Tuning a minibinder against a bacterial ABC transporter substrate-binding protein

The target is a bacterial ABC transporter substrate-binding protein.

Target sequence: MILKAKEAGADVIVTLPNPPDGIAIVKQMKELAVNPKVLVTIRAADGPNWPQNLKLDGDFVLLMTGWSNDINLPGVKEMNAAHLARFNSPATPITGPAYNLLFVLADAIKRAKNLDRDGIRNALAEANMSDSLIGPVKFRPDGSSEVLTVVSQYQGGKTVSVWPPNTAATKVIYPAPAFADRK

Starting binder sequence: MKNYSIVITFNDDSDDDEVIELIYQFIKELYYMYYFGYDEKDLIEILKRFEKNHNVKFSIYED

The predicted pose of the binder on its target:
Amino acid sequence: MILKAKEAGADVIVTLPNPPDGIAIVKQMKELAVNPKVLVTIRAADGPNWPQNLKLDGDFVLLMTGWSNDINLPGVKEMNAAHLARFNSPATPITGPAYNLLFVLADAIKRAKNLDRDGIRNALAEANMSDSLIGPVKFRPDGSSEVLTVVSQYQGGKTVSVWPPNTAATKVIYPAPAFADRK
Amino acid sequence: MKNYSIVITFNDDSDDDEVIELIYQFIKELYYMYYFGYDEKDLIEILKRFEKNHNVKFSIYED
Repeated sequence: MILKAKEAGADVIVTLPNPPDGIAIVKQMKELAVNPKVLVTIRAADGPNWPQNLKLDGDFVLLMTGWSNDINLPGVKEMNAAHLARFNSPATPITGPAYNLLFVLADAIKRAKNLDRDGIRNALAEANMSDSLIGPVKFRPDGSSEVLTVVSQYQGGKTVSVWPPNTAATKVIYPAPAFADRK
Repeated sequence: MKNYSIVITFNDDSDDDEVIELIYQFIKELYYMYYFGYDEKDLIEILKRFEKNHNVKFSIYED
């Protein structure tokens, strides 16, 4: 597979989904001198094992993080500070949406005609928040909503948000430096 | 578990931001597919649609 990608002149390689051996793929790419402009992993690079095992070789990889604590949205900096003060640790990709649920619930309670289960449920269904830790919140009739999706890139062994530009904290590094050029 | 690798080749005159935006749109589709599971047929349909709508070539490899 990797040699075929090299022969094809690959610009971008995407590994799918949650590949159990993403670390092995990167090691093989380095060994074979395969240097795409972009490597994307779906779920393979989500944890600390990625930078621990790959160090510089794991840098510049793009991954889907959903929410990130570095995004440029109202309330994110304040929530990060509160989280750090309370738990002595940084907010994670789960923290933002989870904390935002409390704001969505509080908004519904404030608007609810009755504070029983049905009153709050009906108010939740009518949520129409223009700003939140995850962007606008408005539910469809089936209870679903549009979900903020952020792409992050490993830079210096840490993920930073790089796309879309209107929300991301940092510019994407493109093309990725060849493995041999990383220090 | 089935692993796939997708190789994307752009024309030489593609702008950097256009490349990243296409990658973004593409992986958003894959993210939704991941949530429900997928087979190779579903993946190939996504690839064909992106090739039809964009000036790119996709190749898929099973690991």

All structures and effects described here are computed rather than measured, with each predicted complex judged at its binding interface.

What does Asn3Leu + Ile20Thr + Glu21Asp + Ile23Ala do to the starting binder?

Prediction: This mutant is expected to reduce affinity. On the binder's first strand, Leu3 trades a hydrogen bond to target Asp21 for contact with target Pro17. In its first helix, positions 20 and 21 let go of target Trp163, while Ala23 loses target Val12 and only grazes Val38. The shorter side chains probably leave hydrophobic surface uncovered. The starting binder remains the template, the best design so far and the basis for the next mutant.

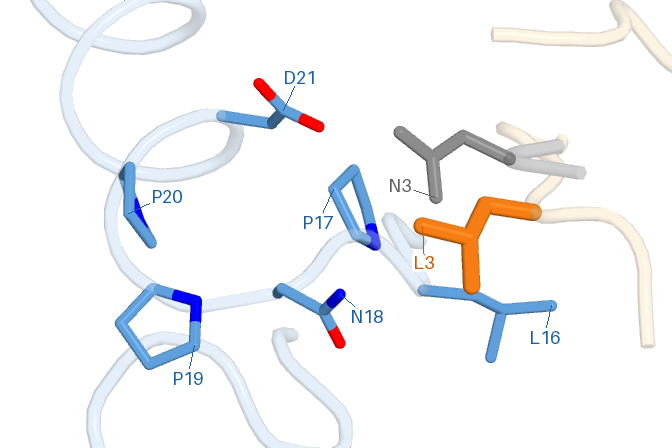
Asn3Leu beside target Pro17 and Asp21, with the old side chain in gray, the new one in orange and target residues in blue. In every panel, a dashed line is a polar contact in that particular model; some don't hold up in repeat predictions, and the text doesn't count them.

How does Asp16Glu + Ile20Val + Phe26Tyr + Leu43Ala compare?

Prediction: It is predicted to weaken binding greatly. Glu16 adds target Val172, but Val20 loses target Tyr174, and Ala43 in the second helix gives up a faint contact with target Leu16. Tyr26 no longer rests against target Val14 as phenylalanine does, perhaps because its hydroxyl suits that nonpolar spot poorly.

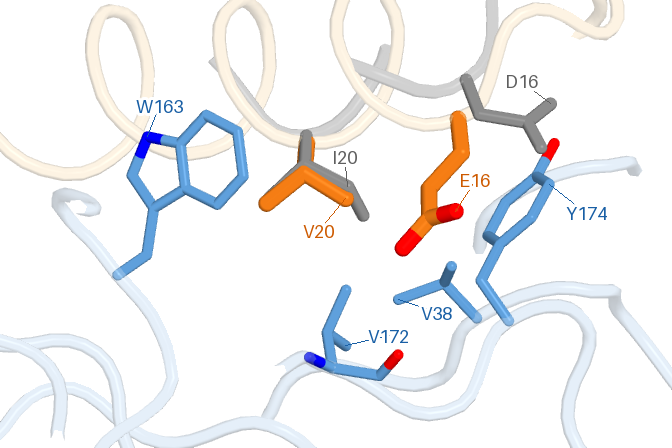
Ile20Val and Asp16Glu, with target Val38, Trp163, Val172 and Tyr174.

What happens with Val7Phe + Thr9Lys?

Prediction: The pair is expected to enhance affinity. On the binder's first strand, Phe7 keeps valine's contacts with target Ala5 and Ala10 and extends to target Met1, Lys4 and Ile13. In the following loop, Lys9 hydrogen bonds to the backbone of target Gly9, which threonine only brushes. The broader ring, the new bond or both could be responsible. This mutant becomes the template.

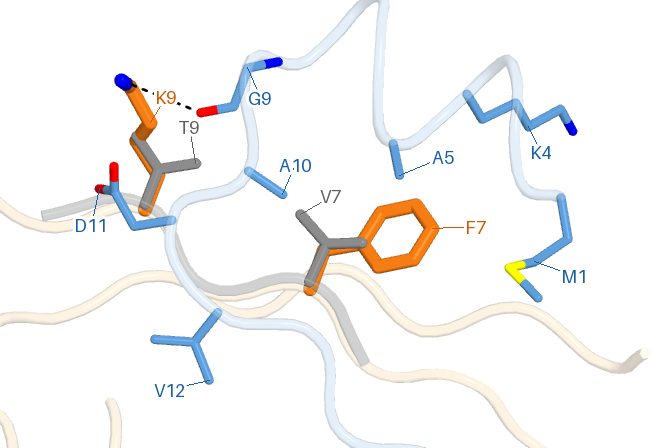
Val7Phe and Thr9Lys, with target Met1, Lys4, Ala5, Gly9 and Ala10.

What is the effect of Asn3Ser + Asp17Thr + Ile20Leu + Tyr61His?

Prediction: Affinity is expected to stay about the same. Ser3 loses the hydrogen bond to target Asp21, and His61 on the second strand draws back from target Lys4. Thr17 still meets target Trp163, however, and Leu20 adds target Val172. Gains and losses may cancel, and the template stays.

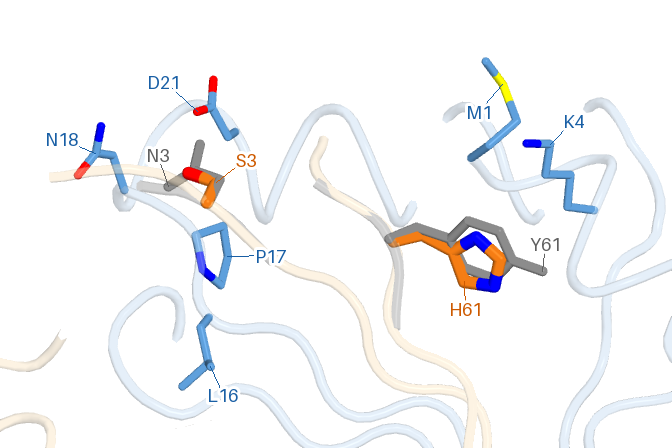
Asn3Ser and Tyr61His, with target Met1, Lys4, Pro17 and Asp21.

How does the binder respond to Leu30Glu + Tyr32Trp?

Prediction: These first-helix mutations are predicted to destabilize the complex. Leu30 lies against target Ile42, whereas Glu30 hardly reaches it, and a charge is probably unwelcome beside that hydrophobic residue. Trp32 loses a glancing contact with target Val147. Elsewhere, binder Asn3 and Tyr4 lose their hydrogen bonds to target Asp21 and Leu16.

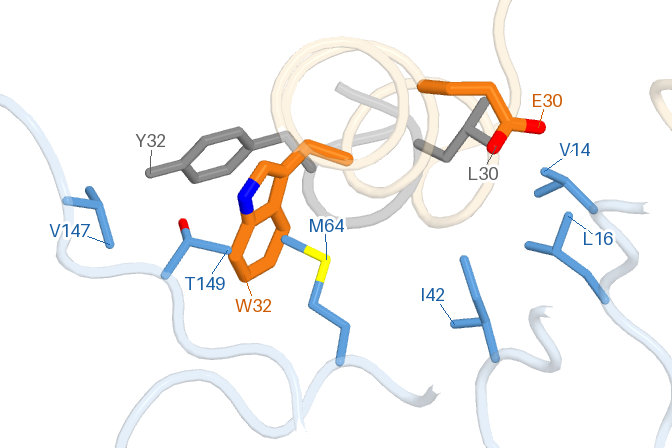
Leu30Glu and Tyr32Trp, with target Leu16, Ile42 and Val147.

What about Val19Ile + Glu21Tyr + Tyr24Asp + Leu43Ile?

Prediction: The combination is predicted to weaken binding. Binder Tyr24 hydrogen bonds to the backbone of target Thr149 and covers target Val151, Trp163 and Pro164. Asp24 loses the bond and the proline contact, and likely pays for putting a charge on a nonpolar patch. Tyr21 touches target Trp163 without glutamate's hydrogen bond, Ile43 loses target Leu16, and Ile19 keeps target Tyr174.

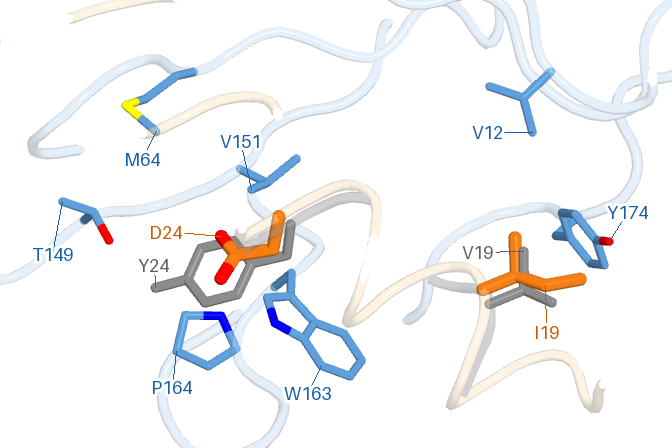
Tyr24Asp and Val19Ile, with target Thr149, Val151, Trp163 and Tyr174.

Where does Ile6Trp + Asp17Leu + Tyr24Met + Lys28Leu lead?

Prediction: It is expected to reduce affinity sharply. Trp6 keeps its backbone pairing with target Val14, and Trp6, Met24 and Leu28 all find new packing partners. Yet Leu17 loses target Trp163, Met24 lacks the hydrogen bond to target Thr149, and Leu28 cannot form lysine's salt bridge with target Glu146. This mix does not readily explain so large a drop.

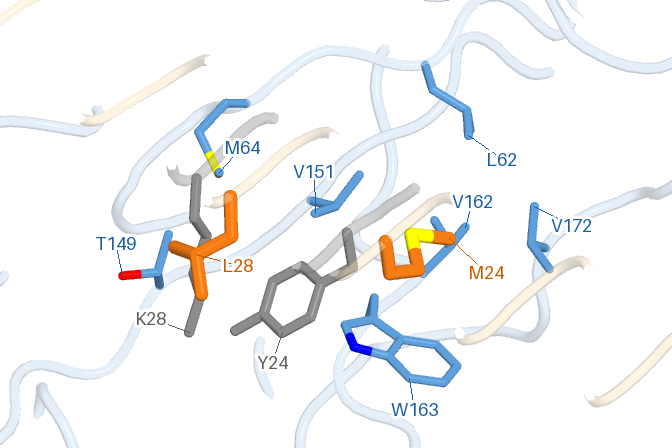
Tyr24Met and Lys28Leu, with target Leu62, Met64, Thr149 and Trp163.

How does Ile8Asn + Asp16Glu + Ile20Leu + Tyr31Phe fare?

Prediction: This mutant is predicted to destabilize the complex severely. Asn8 preserves the first strand's backbone bonds to target Asp11 and Val12 but loses isoleucine's side-chain contact with that valine, suggesting that strand pairing needs hydrophobic support. Binder Lys9 also loses its hydrogen bond. In the helix, Glu16 stays on target Tyr174, Leu20 shifts from that ring to target Val172, and Phe31 adds target Thr149.

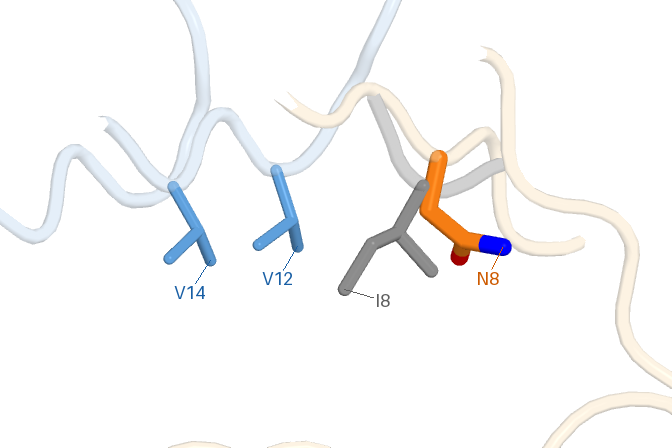
Ile8Asn, with target Val12 and Val14.

What comes of Phe7Glu + Phe26Tyr + Tyr31Leu + Tyr34Glu?

Prediction: Together they are predicted to weaken binding by a wide margin. Glu7 gives up target Met1, Lys4 and Ile13, and Tyr26 again loses target Val14. Leu31 holds on to target Met64. Farther along the helix, Glu34 forms a salt bridge with target Arg43 but leaves target Ile42. The new charge pair apparently cannot repay the lost aromatic contacts.

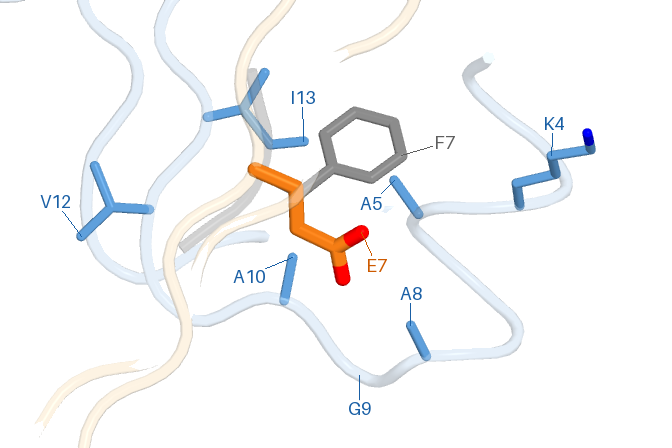
Phe7Glu, with target Lys4, Ala5, Ala10 and Ile13.

What does Asp17Glu + Tyr32Ala do?

Prediction: Binding is predicted to be essentially unchanged. Glu17 sits against target Trp163 just as aspartate does, and Ala32 sacrifices only a marginal contact with target Val147. The ring at binder position 32 seems dispensable in this template, which is kept as it is.

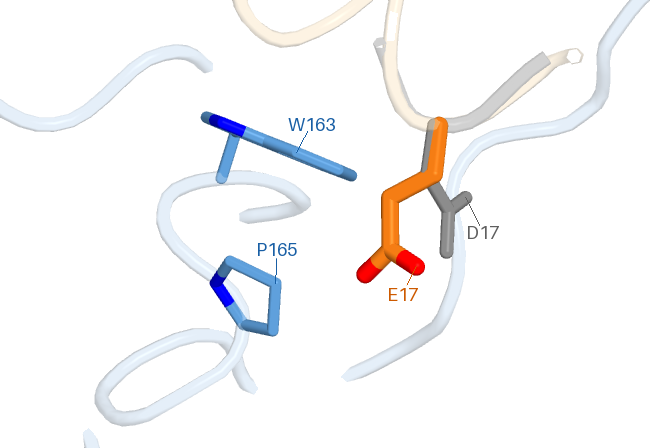
Asp17Glu, with target Trp163 and Pro165.

And Val19Leu + Ile20Ala?

Prediction: This pair is expected to reduce affinity. Both positions lose target Tyr174, although Ala20 still touches target Trp163. The effect spreads along the helix, with binder Asp16 also leaving target Tyr174 and binder Ile23 leaving target Val12 and Val38. A larger side chain at position 20 may help seat this whole stretch.

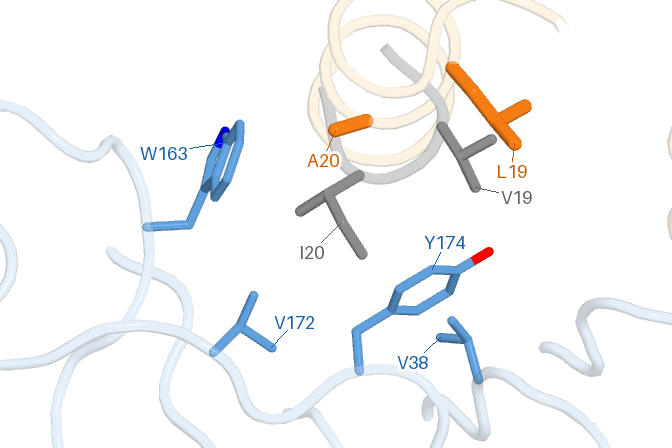
Ile20Ala and Val19Leu, with target Val38, Trp163 and Tyr174.

How does Lys2Tyr + Ile20Met + Phe26Trp + Tyr61Leu turn out?

Prediction: It is predicted to destabilize the complex greatly. Tyr2 and Leu61 make much the same contacts as before, and Met20 adds target Leu62 and Val172. But Trp26 loses target Val14, as tyrosine does, so this site may have little room beyond a phenylalanine. Binder Phe7 also slips off target Lys4, and binder Lys28 loses its salt bridge.

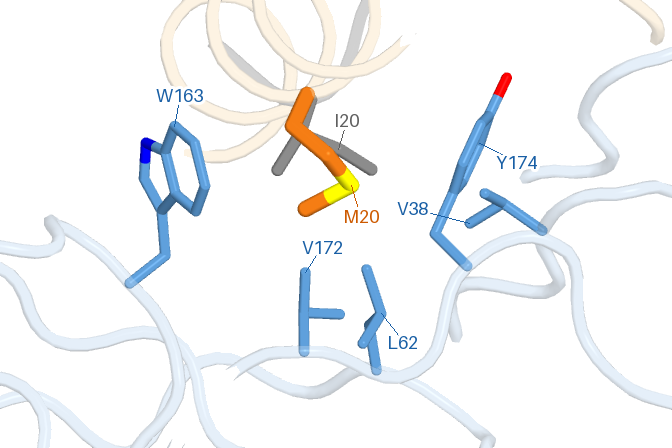
Ile20Met, with target Leu62, Trp163, Val172 and Tyr174.

What follows from Glu21Ile + Tyr24Ser + Ile27Ala + Tyr34Arg?

Prediction: These mutations are predicted to weaken binding. Ile21 loses the hydrogen bond to target Trp163, and Ser24 retains only that tryptophan as a partner. Ala27 largely vacates isoleucine's place against target Val40, Met64 and Val151. Arg34 exchanges target Arg43 for a salt bridge to target Asp46 and a bond to the backbone of target Met64, which seems too little to offset the thinner helix face.

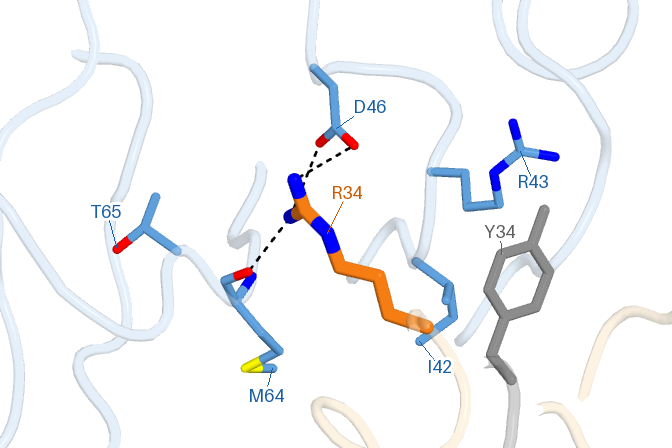
Tyr34Arg, with target Ile42, Arg43, Asp46 and Met64.

What is the result of Ile20Met + Ile27Val?

Prediction: The complex is expected to be about as stable as before, so the template stands. Met20 again reaches target Leu62 and Val172, while Val27 keeps target Val40 and Met64 but loses Val151. Both sites appear to accept modest hydrophobic swaps, making Met20 an unlikely cause of the large drop seen alongside Phe26Trp.

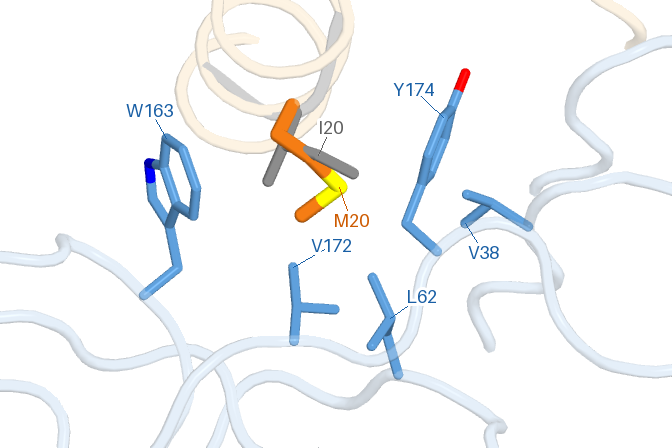
Ile20Met, with target Val38, Leu62, Trp163 and Val172.

How does Tyr4Met + Asp16Lys + Lys28Glu + Tyr34Ser compare with the template?

Prediction: It is expected to reduce affinity steeply. Met4 preserves the backbone pairing with target Leu16, and Lys16 adds a hydrogen bond to the backbone of target Tyr174. Glu28 bonds to target Thr149 but loses the salt bridge with target Glu146, which it may now repel. Ser34 scarcely reaches target Ile42 and Arg43, and the loss of tyrosine's packing and hydrogen bond there is another plausible cost.

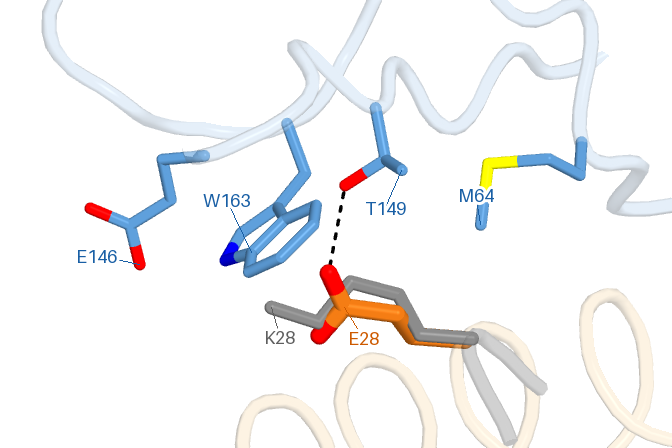
Lys28Glu, with target Met64, Glu146, Thr149 and Trp163.

What happens with Asp16Asn + Glu21Leu + Tyr24Met + Asp63Ala?

Prediction: Little change in affinity is expected, and the template is retained. Asn16 keeps target Tyr174, and the binder's terminal Ala63 sheds only faint contacts. Leu21 and Met24 lose their hydrogen bonds, but both lie against target Trp163, and Met24 trades target Pro164 for Val172. Nonpolar coverage can apparently stand in for those bonds.

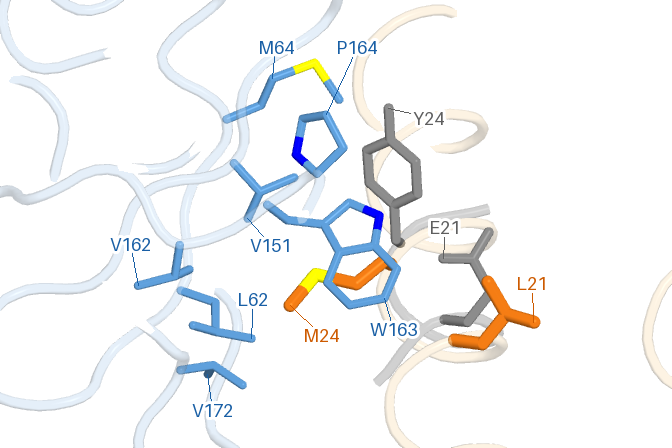
Tyr24Met and Glu21Leu, with target Val151, Trp163, Pro164 and Val172.

What about Ser5Phe + Ile20Leu + Lys28Ile + Tyr38Phe?

Prediction: This mutant is predicted to strengthen binding. On the first strand, Ser5 meets only target Met1, while Phe5 also spans target Thr15 and Ile25. Ile28 gives up the salt bridge but keeps target Met64 and adds target Thr149 and Trp163. Leu20 moves from that tryptophan to target Val172, and Phe38, in a loop, skims target Leu16. The binder's own Met1 gains a backbone hydrogen bond to target Asn18. Wider hydrophobic contact at positions 5 and 28 is a likely reason, though neither is tested alone. This becomes the template.

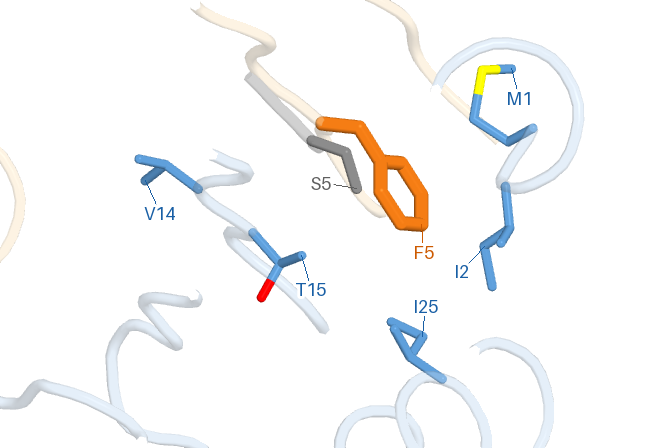
Ser5Phe, with target Met1, Thr15 and Ile25.

How does Met1Ser + Asn3Gln + Tyr31Lys + Ile60Leu fare?

Prediction: It is predicted to destabilize the complex. Ser1 loses target Asn18, and Gln3 keeps the hydrogen bond to target Asp21 but drops asparagine's links to target Pro17 and Asn18. Lys31 stays on target Met64 and trades target Arg43 for a bond to target Thr149. Binder position 60 has no lasting target contact either way. A looser N-terminus may explain part of the decline.

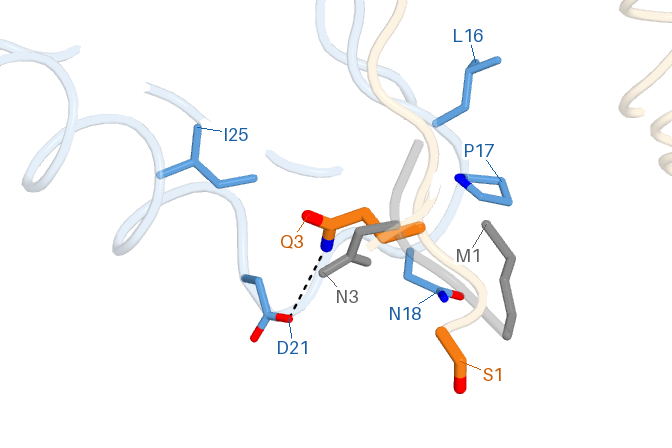
Asn3Gln and Met1Ser, with target Pro17, Asn18 and Asp21.

The best design is therefore the starting binder with Ser5Phe + Val7Phe + Thr9Lys + Ile20Leu + Lys28Ile + Tyr38Phe, a combination expected to enhance affinity greatly over the start.

Final binder sequence: MKNYFIFIKFNDDSDDDEVLELIYQFIIELYYMYYFGFDEKDLIEILKRFEKNHNVKFSIYED

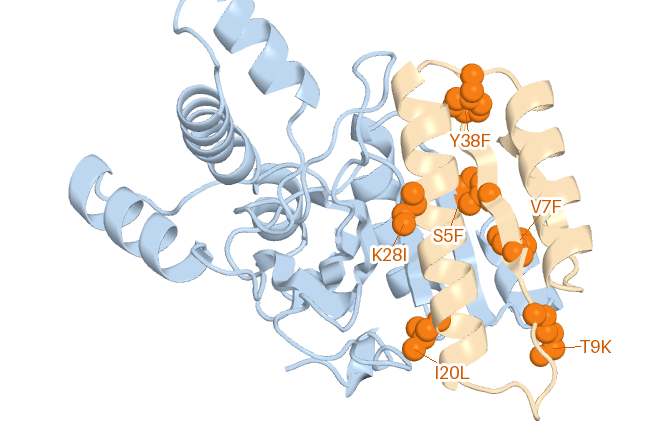
The whole final complex, with the target in pale blue, the binder in pale orange and the side chains that differ from the start as orange spheres.

Against this target, the predictions favor a binder strand that pairs through its backbone with target Asp11, Val12, Val14 and Leu16 and backs that pairing with hydrophobic side chains. On the binder, that means phenylalanine at positions 5 and 7 and isoleucine at 8, with Asn3 supplying hydrogen bonds to target Asn18 and Asp21.

They also favor a well-filled hydrophobic face on the binder's first helix. Position 20 accepts isoleucine, leucine or methionine near target Tyr174, and position 24 accepts tyrosine or methionine against target Trp163. By target Met64, position 27 takes isoleucine or valine, and isoleucine can replace lysine at 28. Binder Ile23, Phe26, Leu30, Tyr31 and Tyr34 look worth keeping, while positions 17, 32 and 63 appear more forgiving.

Because the mutations come in groups, each preference is an inference. With that caution, the predictions favor avoiding small or polar residues at binder positions 8, 20 and 23, alanine at 27, acidic residues at 7, 24, 28 and 30, tyrosine or tryptophan at 26, and new salt bridges that come at the expense of hydrophobic contact.